Side-chain requirements of a nanobody against a Bacteroides leucine-rich repeat protein

The target was a leucine-rich repeat domain-containing protein from Bacteroides xylanisolvens, or possibly one domain of it: MNEQEITFNKERTEIVIASNVRGAYDIPFGIHSINVRAFVNCTEMTSIHIPDSVQKIWHCAFDNCSSLTEVIIPHSVIYIGQGAFSDCIYNHRTTKTNQKYPSVNL

The starting binder was a 121-residue nanobody: QVQLQESGGGLEQPGGSLRLSCATSGVDVSIWNMGWYRQAPGKQRELVATFSSDGSTDYADFVEGRFTISRDNAKNTVYLQMNGLRPEDTAVYYCHAFRFSGGVVYFLSYWGQGTQVTVSS

Folding the sequences together gives this model.
């Protein structure tokens, strides 16, 4: 059984990638953003707590998290990217200067 | 309580057609974001087509114009018309519904049980 692994940026203000998350996961307070595809394919994660330090949930962040039926989104979140929770069609045609894609009305 | 029930799967030959149906209760297909996903053996579930709450549709690149998502609001049902079937389309196809409730107070997501599509090689 592979162990849960969470990769943060150097400043520990961003979740870069999560793997093998099972059951409930609590994002640490102090995380400001959940990065592009950070929790992609976490199919065994059944719940996630998003603390009110989080301001941005980038596109496809929770793509294919098929065991999440309900997620509470704190009012601190001011940006949710295309496909962050479902219907990720963003193929990430990366440009060096533009990482934001508004796709969900807040 | 929410129920999504897929039907219309089966065996087909390459180049053939199938129409999948997703009958829903507990959601309103005219308001909720609806979609079709598929999962082939040993692969992750992948998006096929969406019918967004604003009436727009979108498709994965691999669809290549072969599939059409549609809805019938009176029947509270979503469809996937699949033409030009290929062996790589073999998968279990799932209906999906999601919505942000209370503005963006929380995200809600529900899945059907799936219907098998098999295209002979």
């Amino acid at each position: 059984m592979n162990e849960q692994e969470i990769t943060f940026n150097k400043e520990r203000t961003e979740i870069v990638i999560a793997s093998n998350v099972r059951g409930a996961y609590d994002i640490p307070f102090g995380i400001h953003s959940i990065n592009v595809r950070a929790f992609v394919n976490c199919t065994e994660m059944t719940s996630i707590h998003i603390p009110d330090s989080v301001q941005k949930i980038w596109h496809c962040a929770f793509d294919n998290c098929s065991s999440l039926t309900e997620v509470i989104i704190p009012h601190s979140v001011i940006y949710i990217g295309q496909g962050a929770f479902s219907d990720c069609i963003y193929n990430h045609r990366t440009t060096k200067t533009n990482q934001k894609y508004p796709s969900v009305n807040l | 309580q929410v129920q999504l029930q897929e039907s219309g799967g089966g065996l087909e030959q390459p180049g053939g057609s199938l129409r999948l149906s997703c009958a829903t209760s507990g959601v309103d297909v005219s308001i909720w974001n609806m979609g079709w996903y598929r999962q082939a053996p040993g692969k992750q579930r992948e998006l096929v087509a969406t019918f967004s709450s604003d009436g727009s549709t979108d498709y994965a690149d691999f669809v290549e114009g072969r599939f059409t998502i549609s809805r019938d609001n009176a029947k509270n049902t979503v469809y996937l018309q699949m033409n030009g079937l290929r062996p790589e389309d073999t998968a279990v196809y799932y209906c999906h519904a999601f919505r942000f409730s209370g503005g963006v107070v929380y995200f809600l997501s529900y899945w059907g049980q799936g219907t098998q599509v098999t295209v002979s090689s």

The site comprised a target strand, Glu70 to Ile72, and nearby loops. The nanobody's CDR3 ran alongside this strand, pairing its backbone with target Thr69, Val71 and Ile73, while binder Tyr37, Leu47, Thr50, His96 and Phe98 gathered around target Ser86 and Asp87. Numbering was sequential along each chain and followed no antibody scheme.

All structures were modelled, so every effect on binding was a prediction rather than a measurement. Each variant was compared with the template, the best design up to that point.

The change G103R placed a long, charged side chain in CDR3, where Gly103 had made no lasting contact with the target. The variant ranked worse. It could not be positioned reliably, leaving no contacts to explain the result.

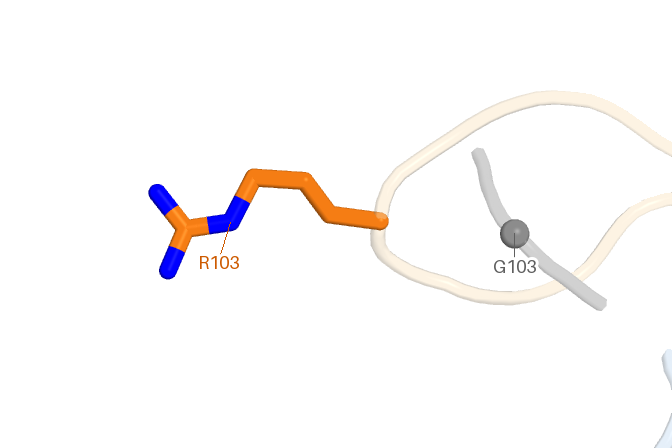
G103R laid onto the template's pose, with the old side chain gray and the new one orange; target residues, blue in other close-ups, were too distant to draw. Throughout, dashed lines are the polar contacts of just the one model drawn; the text follows the consensus of the predictions, so the two can differ.

F98W/G103R/V105L combined that arginine with two other CDR3 changes. Phe98 had rested against target Ser86 and Asp87, and Val105 had paired its backbone with target Ile73. Predicted affinity rose, and this variant became the template. Trp98 kept the packing and hydrogen-bonded to Asp87, as an indole can and a phenyl ring cannot. Leu105 kept the backbone bond and packed against target Ile73 and Leu106, binder Phe100 reached target Ile80, and Arg103 only grazed target His75. The new bond and fuller nonpolar packing plausibly helped, but this comparison could not divide the credit.

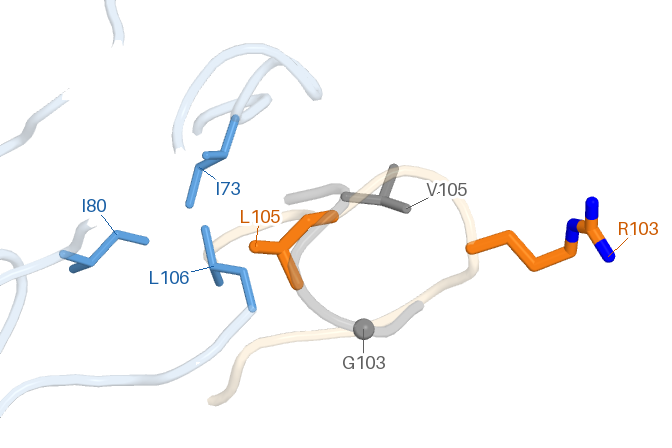
V105L and G103R with target Ile73, Ile80 and Leu106.

W98K exchanged the indole, which lay over target Ser86 and Asp87 and bonded to the latter, for a flexible cation. This variant ranked far worse and gave no dependable complex. A charge complementary to Asp87 was apparently no substitute for a broad ring.

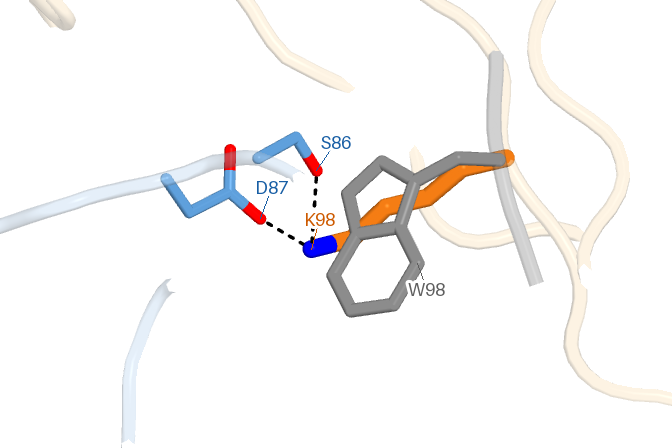
W98K beside target Ser86 and Asp87.

W98H/V104Y/F107V altered the same tryptophan together with binder Val104, which brushed target Ile72, and Phe107, which paired with the backbone of target Val71 and packed against Val71 and Phe85. Predicted affinity fell sharply, and the binding arrangement became uncertain. Shrinking two aromatic residues was a likely cause, although no single change could be blamed.

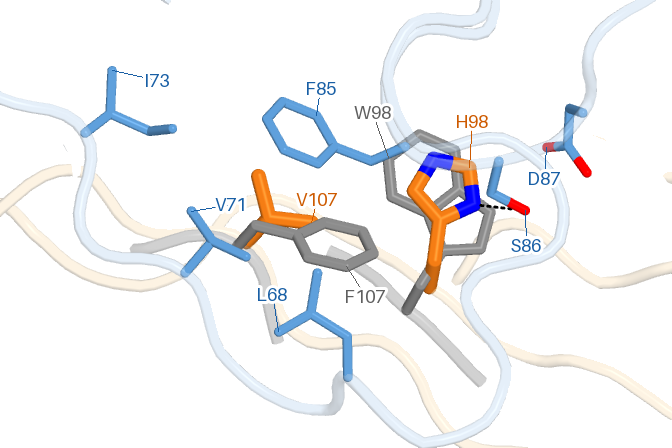
F107V and W98H with target Leu68, Val71, Ile73 and Phe85 to Asp87.

L105I moved the branch point of the binder leucine that touched target Ile73 and Leu106 and shared a backbone bond with Ile73. The result ranked far worse. No trustworthy complex emerged, but the similar hydrophobicity of the two isomers suggested that shape mattered here.

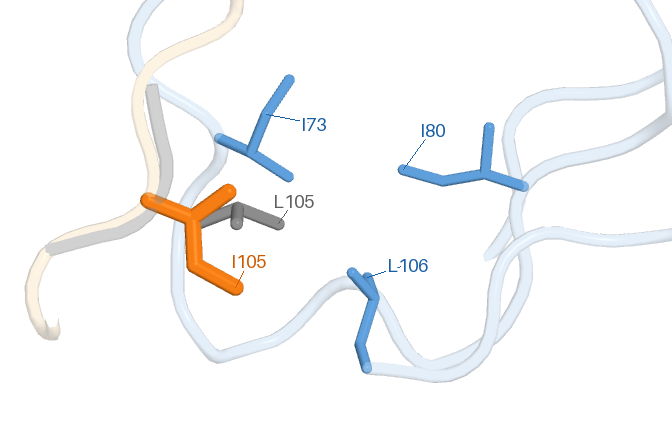
L105I near target Ile73, Ile80 and Leu106.

With W98S, a small hydroxyl side chain replaced the ring covering target Ser86 and Asp87. Predicted affinity fell. Ser98 hydrogen-bonded to Ser86 but no longer reached Asp87. Elsewhere, binder Tyr37 lost its bond to Ser86 and Phe107 its packing against target Val71, while binder Asp61 gained a salt bridge to target Arg93. The new polar contacts seemed unable to make up for the ring.

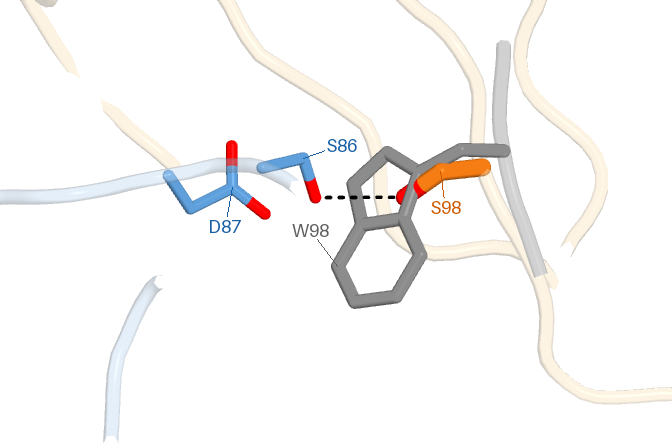
W98S with target Ser86 and Asp87.

In CDR2, D58R reversed the charge of Asp58, which had formed a salt bridge with target Arg93. The variant ranked better and was carried forward as the template. Arg58 gave up the bridge and lay against target Ile89. Packing by its long side chain may have been worth more than the ion pair, since salt bridges often contribute little when water competes for the charges.

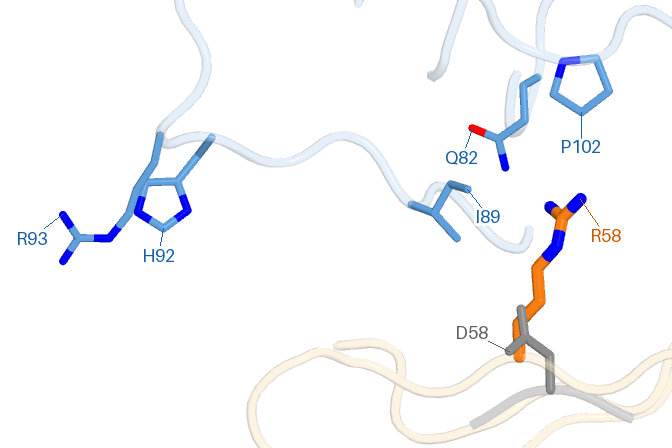
D58R among target Gln82, Ile89, His92, Arg93 and Pro102.

S109N introduced an amide at binder Ser109, whose backbone was hydrogen-bonded to that of target Thr69. A large fall in predicted affinity followed, with no reliable placement of the nanobody. The bulkier side chain may have been hard to accommodate where the chains ran so close.

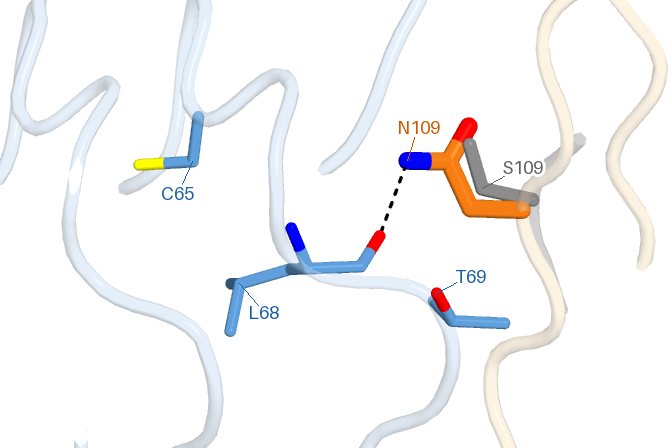
S109N beside target Cys65, Leu68 and Thr69.

F107I put a branched aliphatic residue in place of the phenylalanine that paired with target Val71 and leaned on Val71 and Phe85. It ranked far worse, and the complex was poorly defined. Isoleucine probably lacked the reach and flat face suited to this nonpolar patch.

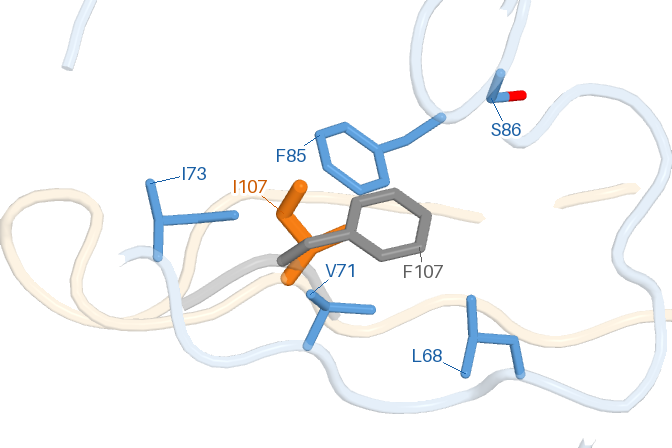
F107I with target Leu68, Val71, Ile73, Phe85 and Ser86.

F100Y added a hydroxyl to the CDR3 ring nestled against target Ile73, Ile80 and Phe85. Predicted affinity fell. Tyr100 kept Ile73 and Phe85 but traded Ile80 for target Val104. Binder Thr50 and Arg58 gained polar contacts with target Asp87, and Phe107 met target Ser86, whereas hydrogen bonds from Trp98 to Asp87 and from binder Trp111 to the target Ser66 backbone disappeared. A polar group in hydrophobic surroundings may have shifted the wider interface.

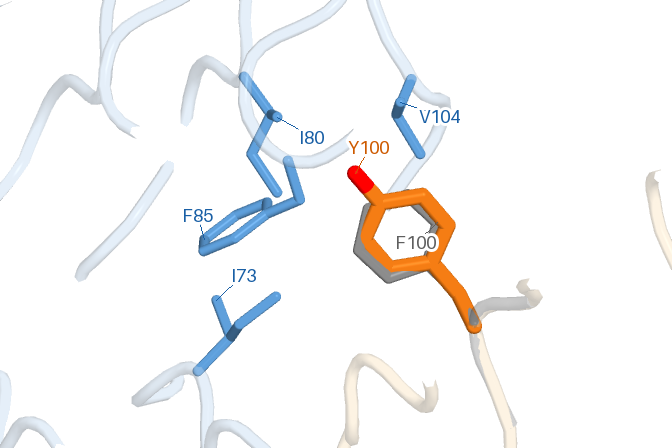
F100Y among target Ile73, Ile80, Phe85 and Val104.

F107L substituted leucine for the binder ring lying against target Val71 and Phe85. This variant ranked far worse, with no credible bound arrangement. Because leucine branches farther from the backbone than isoleucine yet fared similarly, loss of the aromatic ring was the likelier explanation for both results.

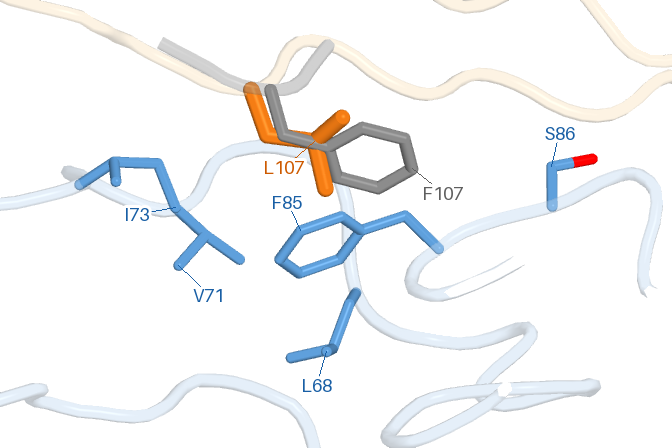
F107L with target Leu68, Val71, Ile73, Phe85 and Ser86.

L108D made an acid of binder Leu108, which had rested on target Glu70. Predicted affinity fell steeply. The new contacts could not be established, but repulsion between neighbouring carboxylates, added to the loss of leucine's packing, was a reasonable inference.

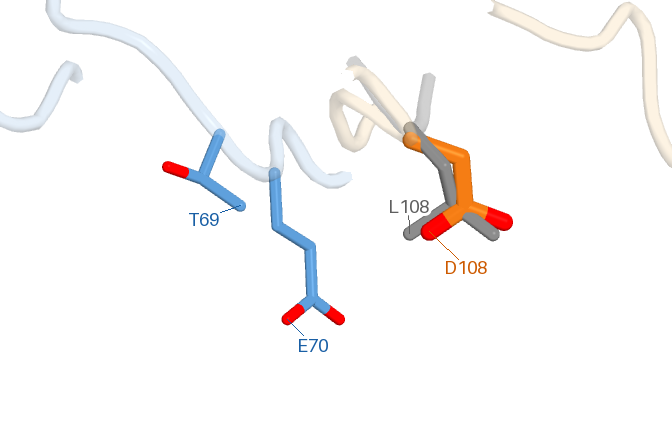
L108D laid onto the template's pose, beside target Thr69 and Glu70.

W98G removed the side chain of Trp98, a residue that in this template both packed against and hydrogen-bonded to target Ser86 and Asp87. The glycine variant ranked far worse and had no settled position on the target. It presumably left that loop uncovered while also making CDR3 more flexible.

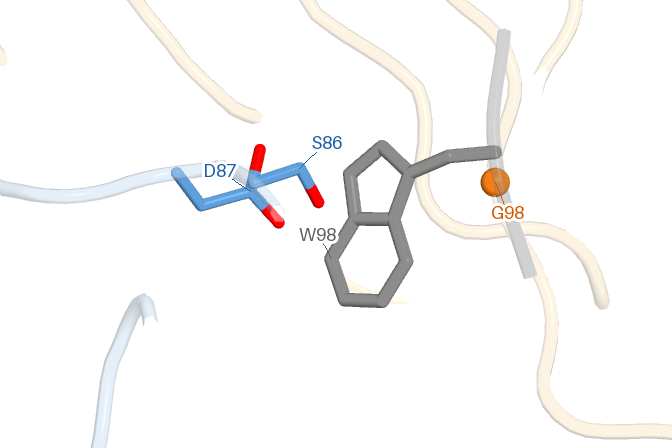
W98G beside target Ser86 and Asp87.

L105V restored the starting valine where leucine had met target Ile73 through both backbone bonding and packing. Predicted affinity fell. Val105 retained these contacts, but binder Trp98 lost its hydrogen bond to target Asp87, as did Trp111 to the target Ser66 backbone. The longer leucine thus appeared to help seat the binder, and may have contributed to the earlier gain from F98W/G103R/V105L.

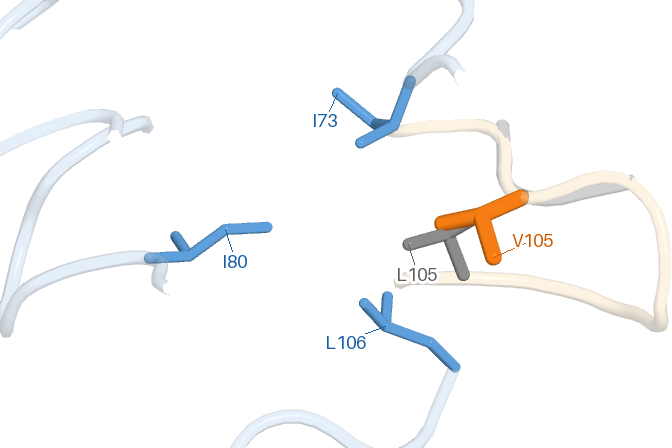
L105V with target Ile73, Ile80 and Leu106.

L105I was then made in the template carrying Arg58, again replacing the leucine that lay against target Ile73. It ranked worse, a milder setback than in the earlier template. This time the model showed Ile105 holding the backbone bond but not packing against Ile73. Valine and isoleucine both branch next to the backbone, a shape that seemed less suited to this position.

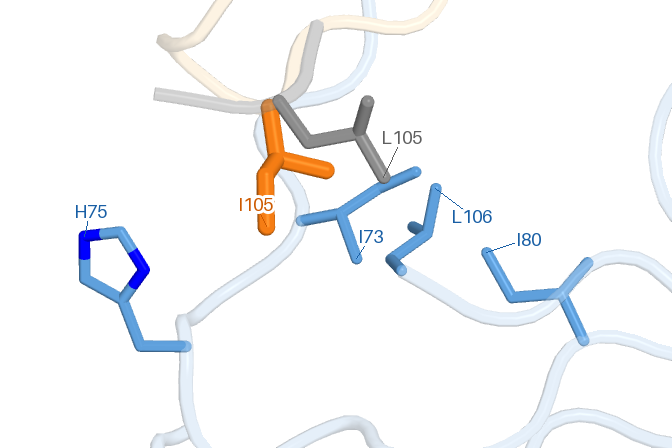
L105I with target Ile73, His75, Ile80 and Leu106.

R58E/F100L/L108I spanned CDR2 and CDR3. Arg58 had touched target Ile89, Phe100 the target cluster of Ile73, Ile80 and Phe85, and Leu108 target Glu70. The combination ranked far worse and yielded no convincing complex. The reversed charge, the missing ring and the altered branching could each have contributed, and their effects were not separable.

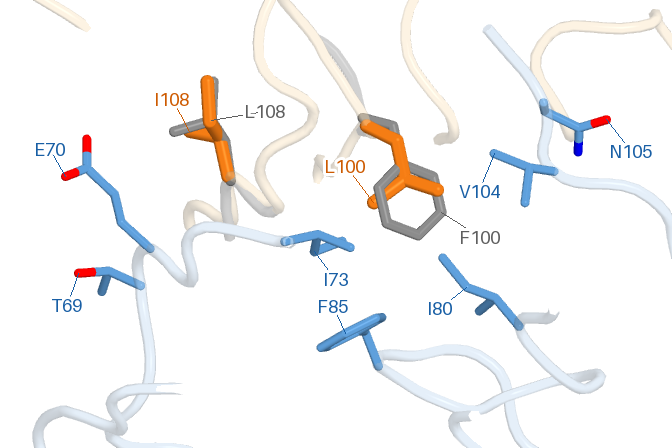
F100L and L108I with target residues including Glu70, Ile73, Ile80 and Phe85.

Y106R replaced the CDR3 tyrosine that lay across Glu70 and Ile72 of the target strand. Predicted affinity rose greatly, and the variant was adopted as the template. Arg106 preserved the packing against both residues and added a salt bridge to Glu70. Arginine probably suited this mixed surface because its aliphatic stem could cover Ile72 while its charged tip met the acid.

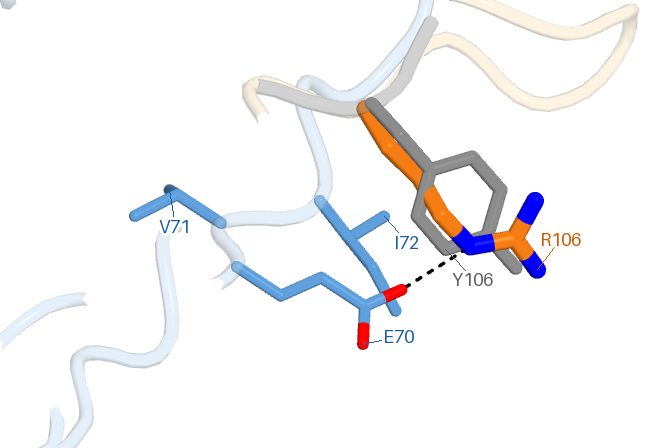
Y106R against target Glu70, Val71 and Ile72.

S109K placed a long basic side chain on the binder residue that paired with the backbone of target Thr69. It ranked far worse. Lys109 kept that pairing, packed against target Leu68 and Thr69, and hydrogen-bonded to the backbones of target Cys65 and Phe85, while binder Arg58 gained a salt bridge to target Asp87. However, binder Tyr37 lost hydrogen bonds to target Ser86 and Asp87, and Trp98 lost its bond to Ser86. Making room for lysine apparently disturbed contacts more valuable than those it added, consistent with the result for asparagine.

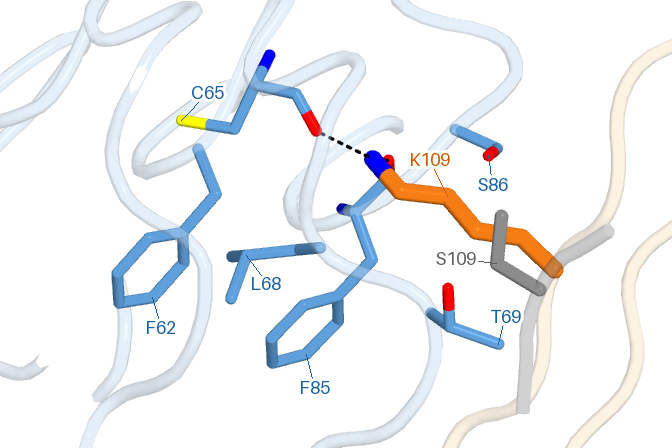
S109K among target Phe62, Cys65, Leu68, Thr69, Phe85 and Ser86.

The best design overall carried D58R/F98W/G103R/V105L/Y106R. It ranked far better than the starting nanobody, and its interface was modelled with confidence. Its sequence was: QVQLQESGGGLEQPGGSLRLSCATSGVDVSIWNMGWYRQAPGKQRELVATFSSDGSTRYADFVEGRFTISRDNAKNTVYLQMNGLRPEDTAVYYCHAWRFSGRVLRFLSYWGQGTQVTVSS

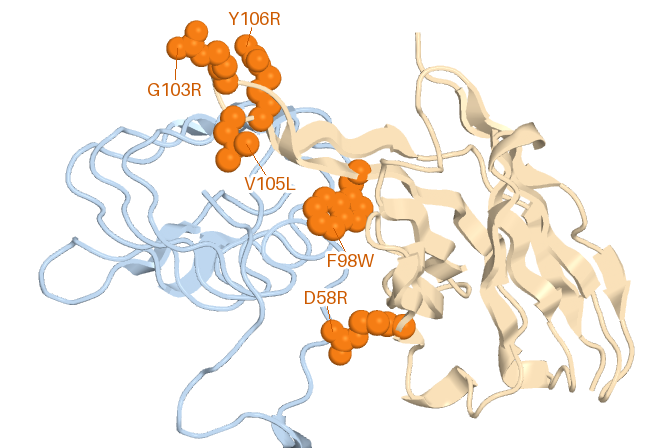
The whole final complex, with the target pale blue, the binder pale orange and side chains that differed from the start as orange spheres.

Taken together, the predictions favoured a CDR3 that paired with the target strand and its flanks through the backbones of binder residues 105, 107 and 109. Along this stretch they preferred leucine at 105 against target Ile73, arginine at 106 opposite target Glu70, phenylalanine at 107 against target Val71 and Phe85, leucine at 108, and a small serine at 109. Binder Phe100 covered the adjoining hydrophobic cluster. At target Ser86 and Asp87, they favoured a large ring able to donate a hydrogen bond, Trp98, supported by binder Tyr37 and His96. Arginine was preferred to aspartate at binder position 58, beside target Ile89, whereas Arg103 showed no benefit of its own.

The changes to avoid, by the same predictions, were small or flexible residues at binder position 98, a hydroxyl on the ring at 100, branching next to the backbone at 105, aliphatic replacements at 107, an acid at 108 and added bulk at 109. New contacts were favoured when they left the backbone pairing, the aromatic packing and the hydrogen bonds around target Ser86 and Asp87 intact.